# Design review: a minibinder against a bacterial PRC-barrel domain-containing protein

Target sequence: MSITFGDNVRILSSPETDDKGLTGKLGQVYGETTPSVTAVEVIGEVRNDYAINVAIEGIGSELWFAPELLELVDHAEGTEIVIGSYRAVRKADGTWDESGTNTSKEWWQFWK

Starting binder sequence: QLEIKLKRKNKEGWQKYAIKLVAKLMGIPYVDVEVDKVKKTVTVTVNGEVRIFEADDDKITLYLN

Folding the sequences together gives this model.
Amino acid sequence: MSITFGDNVRILSSPETDDKGLTGKLGQVYGETTPSVTAVEVIGEVRNDYAINVAIEGIGSELWFAPELLELVDHAEGTEIVIGSYRAVRKADGTWDESGTNTSKEWWQFWK
Amino acid sequence: QLEIKLKRKNKEGWQKYAIKLVAKLMGIPYVDVEVDKVKKTVTVTVNGEVRIFEADDDKITLYLN
Repeated sequence: MSITFGDNVRILSSPETDDKGLTGKLGQVYGETTPSVTAVEVIGEVRNDYAINVAIEGIGSELWFAPELLELVDHAEGTEIVIGSYRAVRKADGTWDESGTNTSKEWWQFWK
Repeated sequence: QLEIKLKRKNKEGWQKYAIKLVAKLMGIPYVDVEVDKVKKTVTVTVNGEVRIFEADDDKITLYLN
């Protein structure tokens, strides 16, 4: 499974997704987790202690899914984020075309 | 100040997406994000620490100092 942060996915059919009205909906990946550590509730069967967070279009919420319930649609090519002088653009292969200065430590300044 | 801007096909929820992407880039495994479109704010919670930023339709603004 090559689903990563920012990918567009479709929710597959299962008893649980059918019952919740989620089957066939589109969403975007907002994260991943280890459910045994974070204790998040997961839709589907957790086989490898791994779950994917999906922001579902039109619902306004993010839910955690077993990866087997998600179908990769594409990698959201063309998504662009700019943070000060740092810029990243999502490529078709699911990598980021990055330019500018990695300012991660400077971003911590606003937590002080 | 620092500005965060995001362009994508679906602009709905872009503020939450942008903050979660920044968190991933900083090596933070999880952040809680709440968007208030009436107040034009984004509230970010990391490990019990809360910060509030200005967010309009085009950018999130971080005030340094």

All structures and binding outcomes here are computational predictions, not measurements.

## 1. K24->Y

Binder K24, in the helix, lay against target F5. The prediction for K24->Y was that binding went up, and the variant became the parent sequence.

Tyrosine kept that contact, probably offering the ring a better partner than a flexible lysine. Nearby, binder P29 gained a backbone hydrogen bond with target E32.

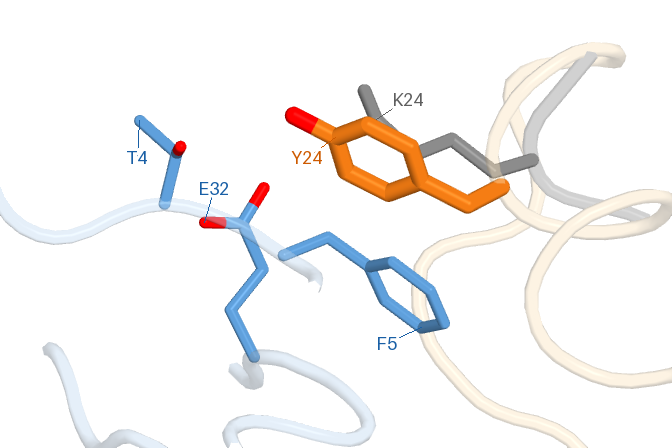
K24->Y, with the old side chain gray, the new one orange, and target T4, F5 and E32 blue. The close-ups each come from a single predicted structure, whose polar contacts are dashed; the text follows the consensus of the predictions, so the two can differ.

## 2. Y17->L

Binder Y17, also in the helix, nestled among target F5, G6, Q28, Y30 and T79. The binder bearing Y17->L was predicted to stick far worse than the parent sequence and was dropped.

No reliable bound structure emerged, so its contacts were unknown. Leucine was plausibly too small to replace a broad, flat ring.

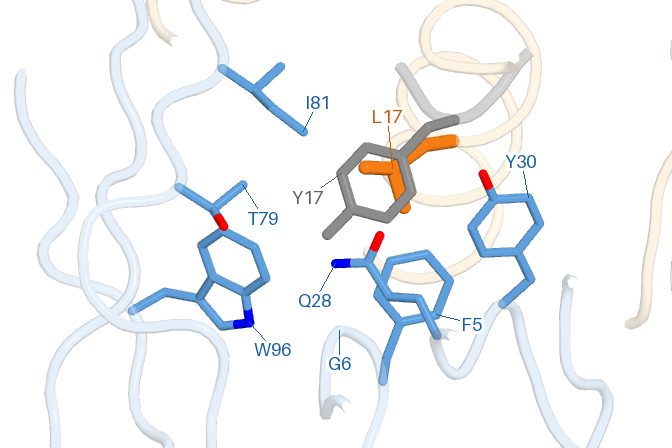
Y17->L among target F5, G6, Q28, Y30 and T79.

## 3. Y17->F/V46->W

Binder Y17 occupied the site around target F5 and Y30, while binder V46, in strand 3, touched target W111. Modelled binding improved on the parent sequence, and both mutations were carried forward.

Phenylalanine kept tyrosine's contacts, suggesting that the hydroxyl was dispensable. The larger W46 spanned target W108 and W111. Either mutation could have supplied the gain.

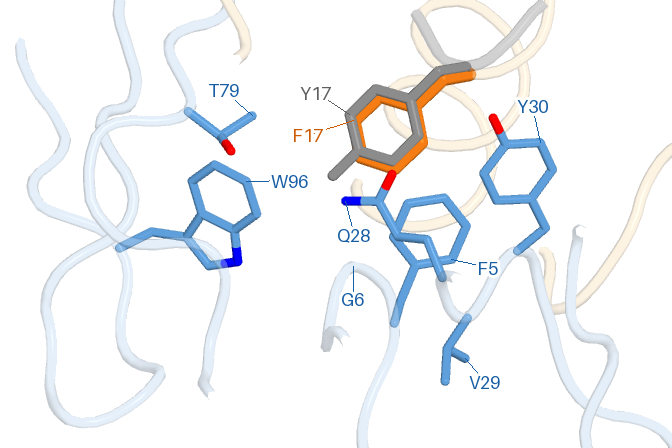
Y17->F among target F5, G6, Q28, Y30 and T79.

## 4. A18->L/M26->I

In the binder's helix, A18 grazed target I81, and M26 rested on target S104, W107 and W108. Of parent sequence and variant, the better predicted binder was by far the parent, which was retained.

L18 reached target I81, but binder L6 lost its contact there, and I26 missed target W107. Crowding at position 18 or isoleucine's shorter, branched shape may have been responsible.

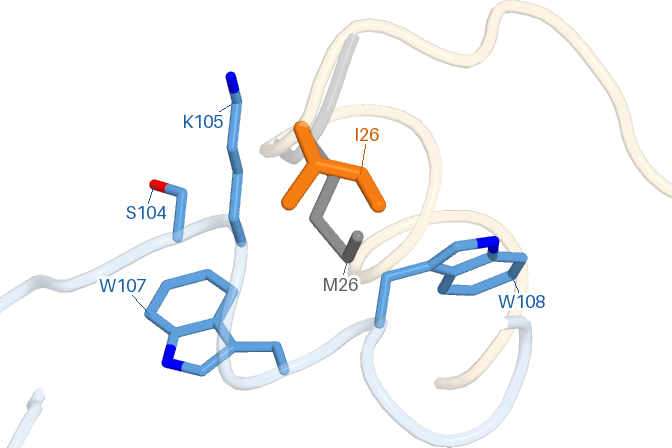
M26->I beside target S104, W107 and W108.

## 5. K20->R/E49->Y

Binder K20, in the helix, touched target F5 and Y30 and formed a salt bridge with target E62. Binder E49, in strand 4, skimmed target W111. The variant was predicted to bind better and became the parent sequence.

R20 kept the bridge and hydrogen-bonded to the backbone of target Y30, while binder K7 gained a salt bridge with target E80. Y49 made no lasting contact, so arginine's extra hydrogen-bond donors offered one explanation, though neither mutation was tested alone.

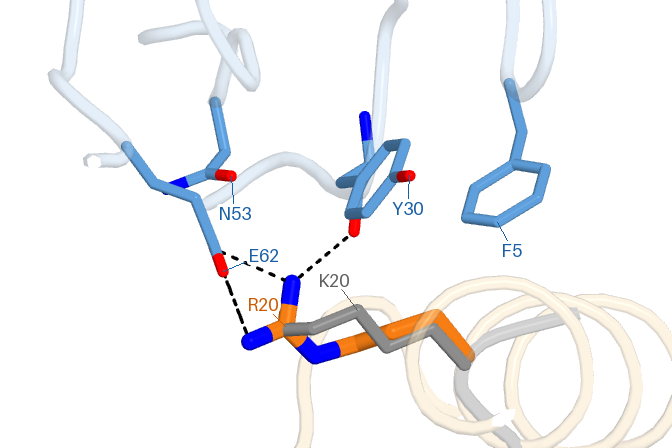
K20->R with target F5, Y30, N53 and E62.

## 6. E12->R/G13->E

In the loop before the binder's helix, E12 had no stable partner and G13 only brushed target Y30. For predicted binding, the pair was detrimental and was not kept.

R12 made a backbone hydrogen bond to target Y30, and E13 bonded to target S61. However, E13 sat near the like-charged target E62, and binder R8 lost its hydrogen bonds to target Q28 and Y30. Those costs probably outweighed the gains.

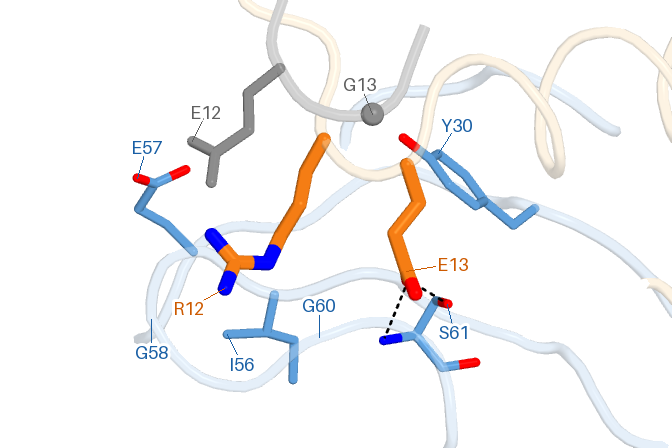
E12->R/G13->E near target Y30, G60 and S61.

## 7. R8->Q/P29->R

In the binder's loops, R8 hydrogen-bonded to target Q28 and Y30, and P29 paired backbones with target E32. Computed binding was sharply down, so the parent sequence stayed.

Q8 bonded to target T79 instead. R29 gained a salt bridge with target E32 and a hydrogen bond to target T34, but lost the backbone pairing. The bridge from binder R20 to target E62 also disappeared. Glutamine may have been too short to replace arginine.

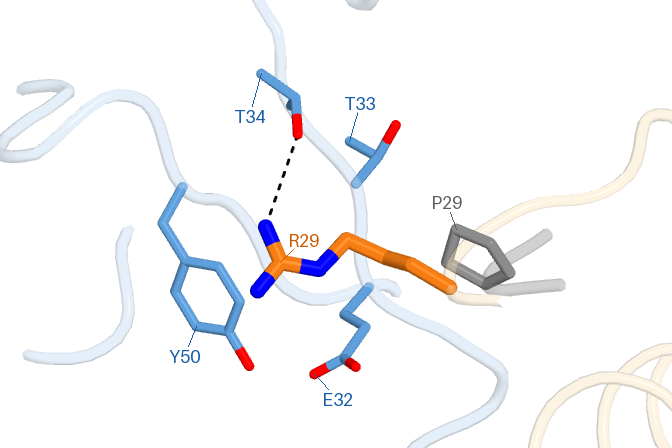
P29->R with target E32, T33, T34 and Y50.

## 8. L6->I/M26->A

Binder L6, in strand 1, contacted target I81, and binder M26 lay across target W107, W108 and W111. The binder bearing both mutations was expected to hold less well than the parent sequence and was set aside.

I6 scarcely reached target I81, and A26 touched only target K105 and W108. Thinner hydrophobic packing at either site could explain the decline.

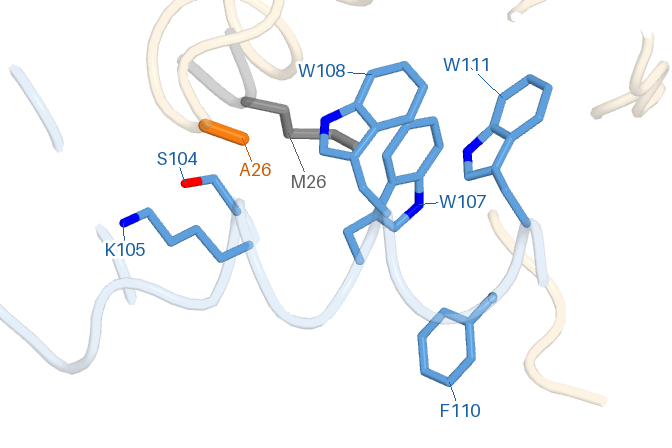
M26->A beside target K105, W107, W108 and W111.

## 9. R20->K/W46->V

These mutations restored starting residues. Binder R20 engaged target F5, Y30 and E62, and binder W46 leaned on target W111. Predicted binding regressed from the parent sequence, which was retained.

K20 lacked the salt bridge to target E62 and the bond to the target Y30 backbone, although V46 touched target W108 and W111. At least one of the larger residues apparently mattered.

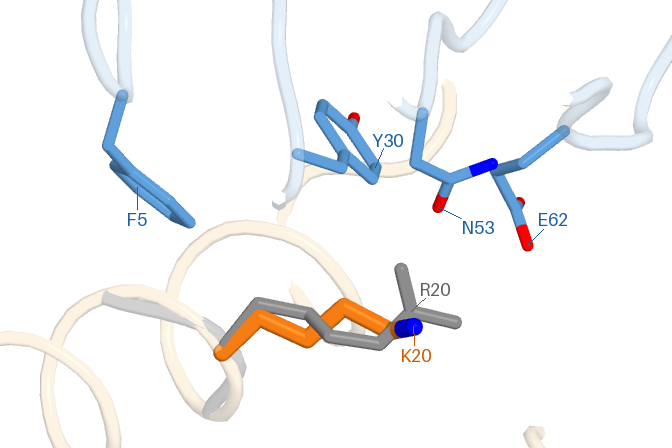
R20->K with target F5, Y30, N53 and E62.

## 10. I19->W/V44->W

Binder I19, in the helix, grazed target W107, and binder V44, in strand 3, met target W111. Between parent sequence and variant, the prediction strongly favored the parent, and neither mutation was kept.

Both tryptophans reached target F110, but binder V22 lost target I83 and binder K7 lost target E80. The added bulk may have disturbed the neighboring fit.

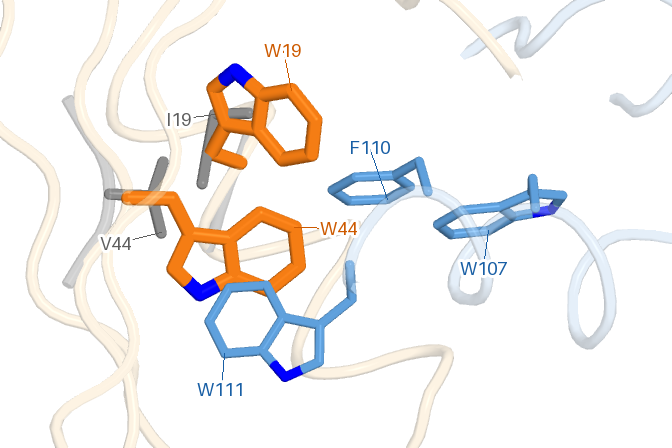
I19->W/V44->W near target W107, F110 and W111.

## 11. P29->R

Binder P29, which touched target E32 and paired with its backbone, was now mutated alone. The variant was predicted to bind about as well as the parent sequence and was not adopted.

R29 preserved the pairing, formed a salt bridge with target E32 and hydrogen-bonded to target T34. Such polar contacts may barely repay the cost of displacing water. The result pointed to R8->Q as the likely liability in variant 7.

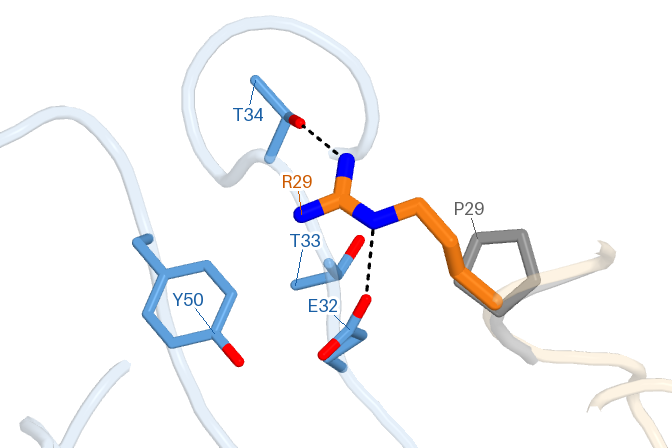
P29->R beside target E32, T33, T34 and Y50.

## 12. M26->W/W46->S

Binder M26 contacted target W107, W108 and W111, sharing the last with binder W46. As far as modelled binding went, the pair was detrimental and was discarded.

W26 shifted to target I83, S104 and W107, while S46 still touched target W111. Both changes plausibly left the target's tryptophans less well covered.

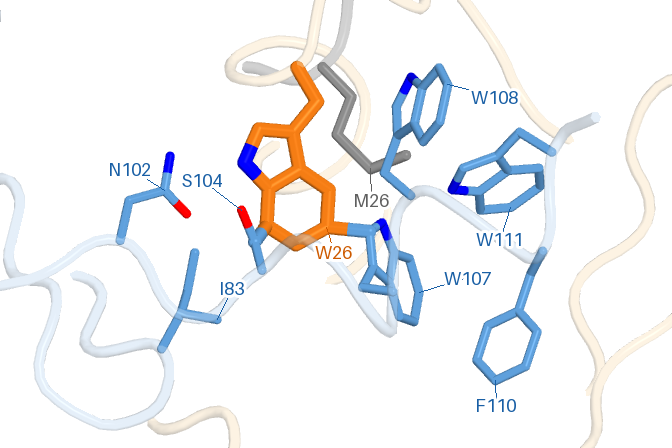
M26->W among target I83, S104, W107, W108 and W111.

## 13. P29->E/R51->M

Binder P29 paired with target E32, and binder R51, in strand 4, hydrogen-bonded to the backbone of target F110. Predicted binding was down, leaving the parent sequence in place.

E29 nearly lost contact with target E32, perhaps through charge repulsion. M51 lay against target W107 and W111 but could not donate arginine's hydrogen bond.

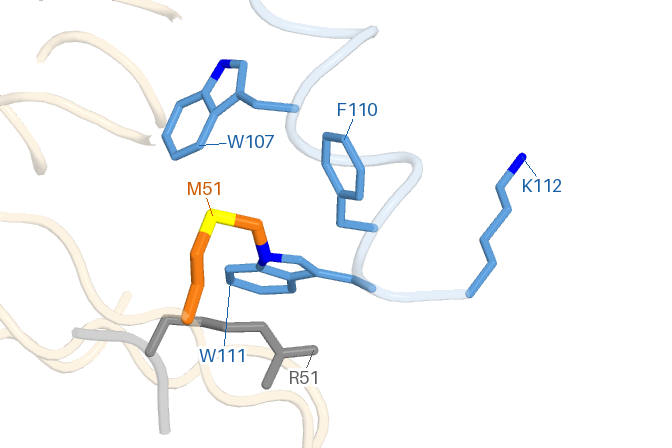
R51->M with target W107, F110, W111 and K112.

## 14. K16->F/V22->I

In the binder's helix, K16 touched target Y30 and formed a salt bridge with target E62, while V22 met target I83 and W107. The binder bearing this pair was predicted to stick less well than the parent sequence and was dropped.

F16 kept lysine's neighbors without the salt bridge, and I22 added target I81. The extra packing may not have compensated for the missing charge.

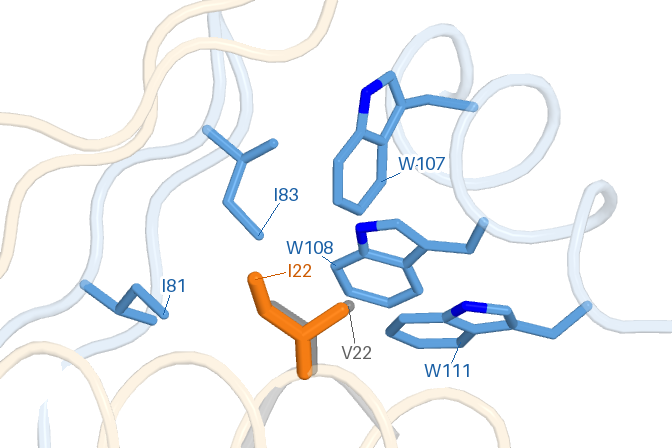
V22->I beside target I81, I83 and W107.

## 15. E3->Q/K16->R

Binder E3, in strand 1, paired backbones with target G84, and binder K16 engaged target Y30 and E62. Computed binding was a step back from the parent sequence, which stayed.

Q3 and R16 reproduced the old interactions, so the contacts did not explain the decline.

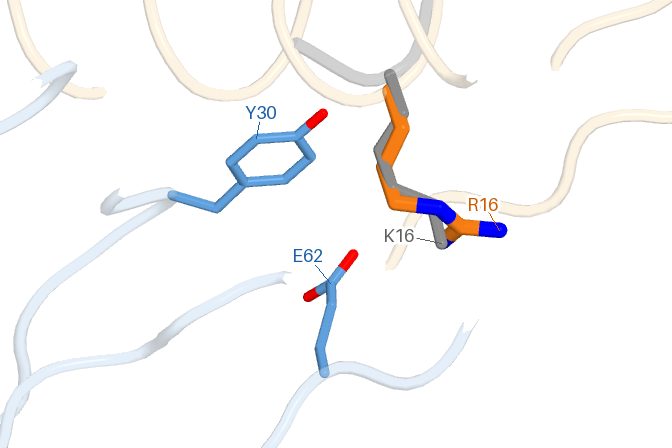
K16->R with target Y30 and E62.

## 16. P29->R/L64->K

Binder P29 paired with target E32, while L64, near the binder's C terminus, had no consistent contact. Of parent sequence and variant, the better predicted binder was the variant, and both mutations were carried forward.

R29 repeated its contacts from variant 11. K64 hydrogen-bonded to target Q109 and lay along target F110, a fit for lysine's polar tip and hydrocarbon stem. Since P29->R alone was neutral, L64->K probably supplied the gain, possibly with help from R29.

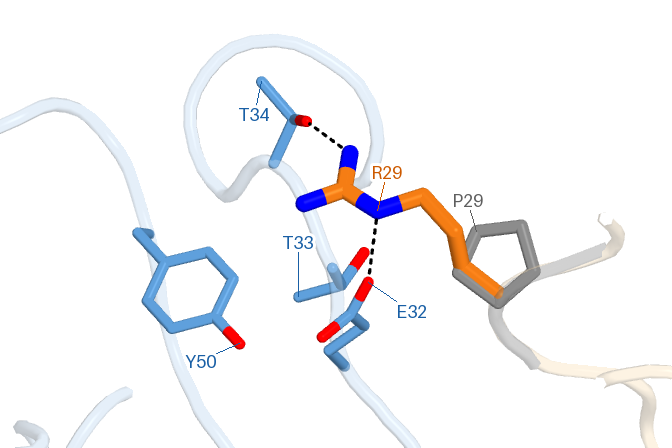
P29->R near target E32, T33, T34 and Y50.

## 17. L6->V/F17->L

Binder L6 touched target I81, and binder F17 sat among target F5, G6, Q28, Y30 and T79. The variant was predicted to bind far worse than the parent sequence and was discarded.

V6 still met target I81, but L17 retained only target F5 and Y30. Together with variant 2, this suggested that position 17 needed an aromatic ring.

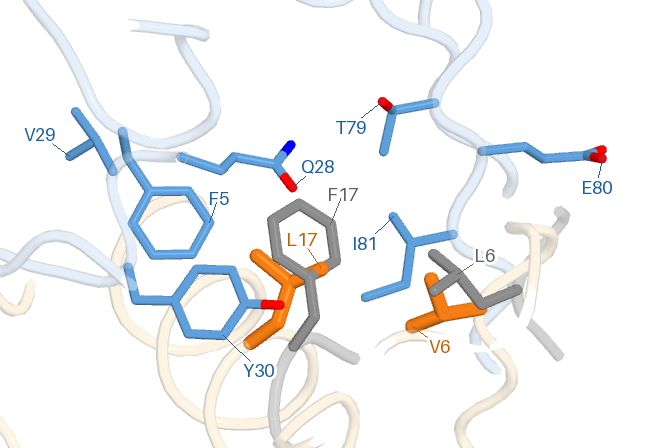
L6->V/F17->L with target F5, Q28, Y30, T79 and I81.

## 18. R20->I/M26->I

Binder R20 bonded to target E62 and the target Y30 backbone, and binder M26 covered target W107, W108 and W111. For expected binding, the pair was severely detrimental and was not kept.

I20 touched target F5 and Y30 but could make neither polar bond. I26 lost target W111, and binder R29 lost its backbone pairing with target E32. Two beta-branched residues may also have strained the helix.

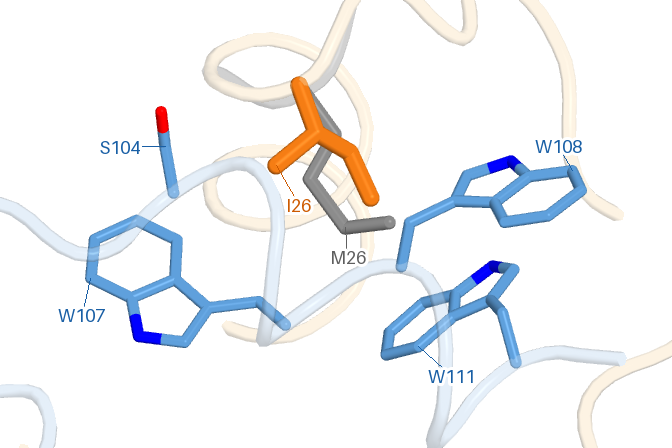
M26->I beside target S104, W107, W108 and W111.

## 19. V31->W/W46->T

Binder V31, in a loop, skimmed target W111, while binder W46 spanned target W108 and W111. Predicted binding fell steeply, and the parent sequence was retained.

W31 found no stable partner, T46 touched only target W111, and binder M26 lost target W108 and W111. The new ring apparently could not replace the one removed.

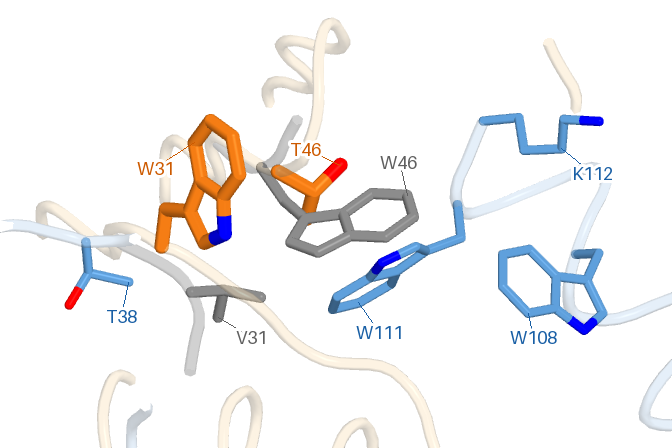
V31->W/W46->T near target T38, W108, W111 and K112.

## The resulting design and what the target wants

Variant 16 was the best overall, carrying Y17->F/K20->R/K24->Y/P29->R/V46->W/E49->Y/L64->K. It was predicted to bind far better than the starting design, with a confidently modelled interface.

Final binder sequence: QLEIKLKRKNKEGWQKFAIRLVAYLMGIRYVDVEVDKVKKTVTVTWNGYVRIFEADDDKITLYKN

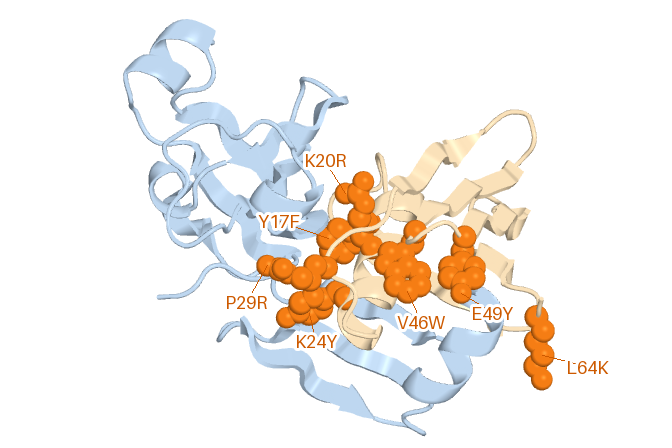
The final complex, with the target pale blue, the binder pale orange and side chains that differ from the start as orange spheres.

The predictions favored a binder whose first strand paired through positions 3, 5 and 7 with the backbone of target G84, V82 and E80, with hydrophobic side chains covering target I81 and I83.

Around target F5 and Y30, they favored aromatic rings at binder positions 17 and 24, supported by binder R8 for hydrogen bonds and binder K16 and R20 for salt bridges to target E62. At the target's tryptophan-rich helix, they favored a binder with flexible M26, broad W46, and hydrogen-bond donors at R51 and K64. Binder position 29 accepted proline or arginine, both able to pair with the target E32 backbone.

The predictions argued most clearly against leucine at binder position 17. They also disfavored variants that replaced binder R8, K16, R20, M26 or W46, put an acid near target E32 or E62, or placed tryptophans at binder positions 19 and 44. Those warnings came from paired mutations, so the individual costs remained uncertain.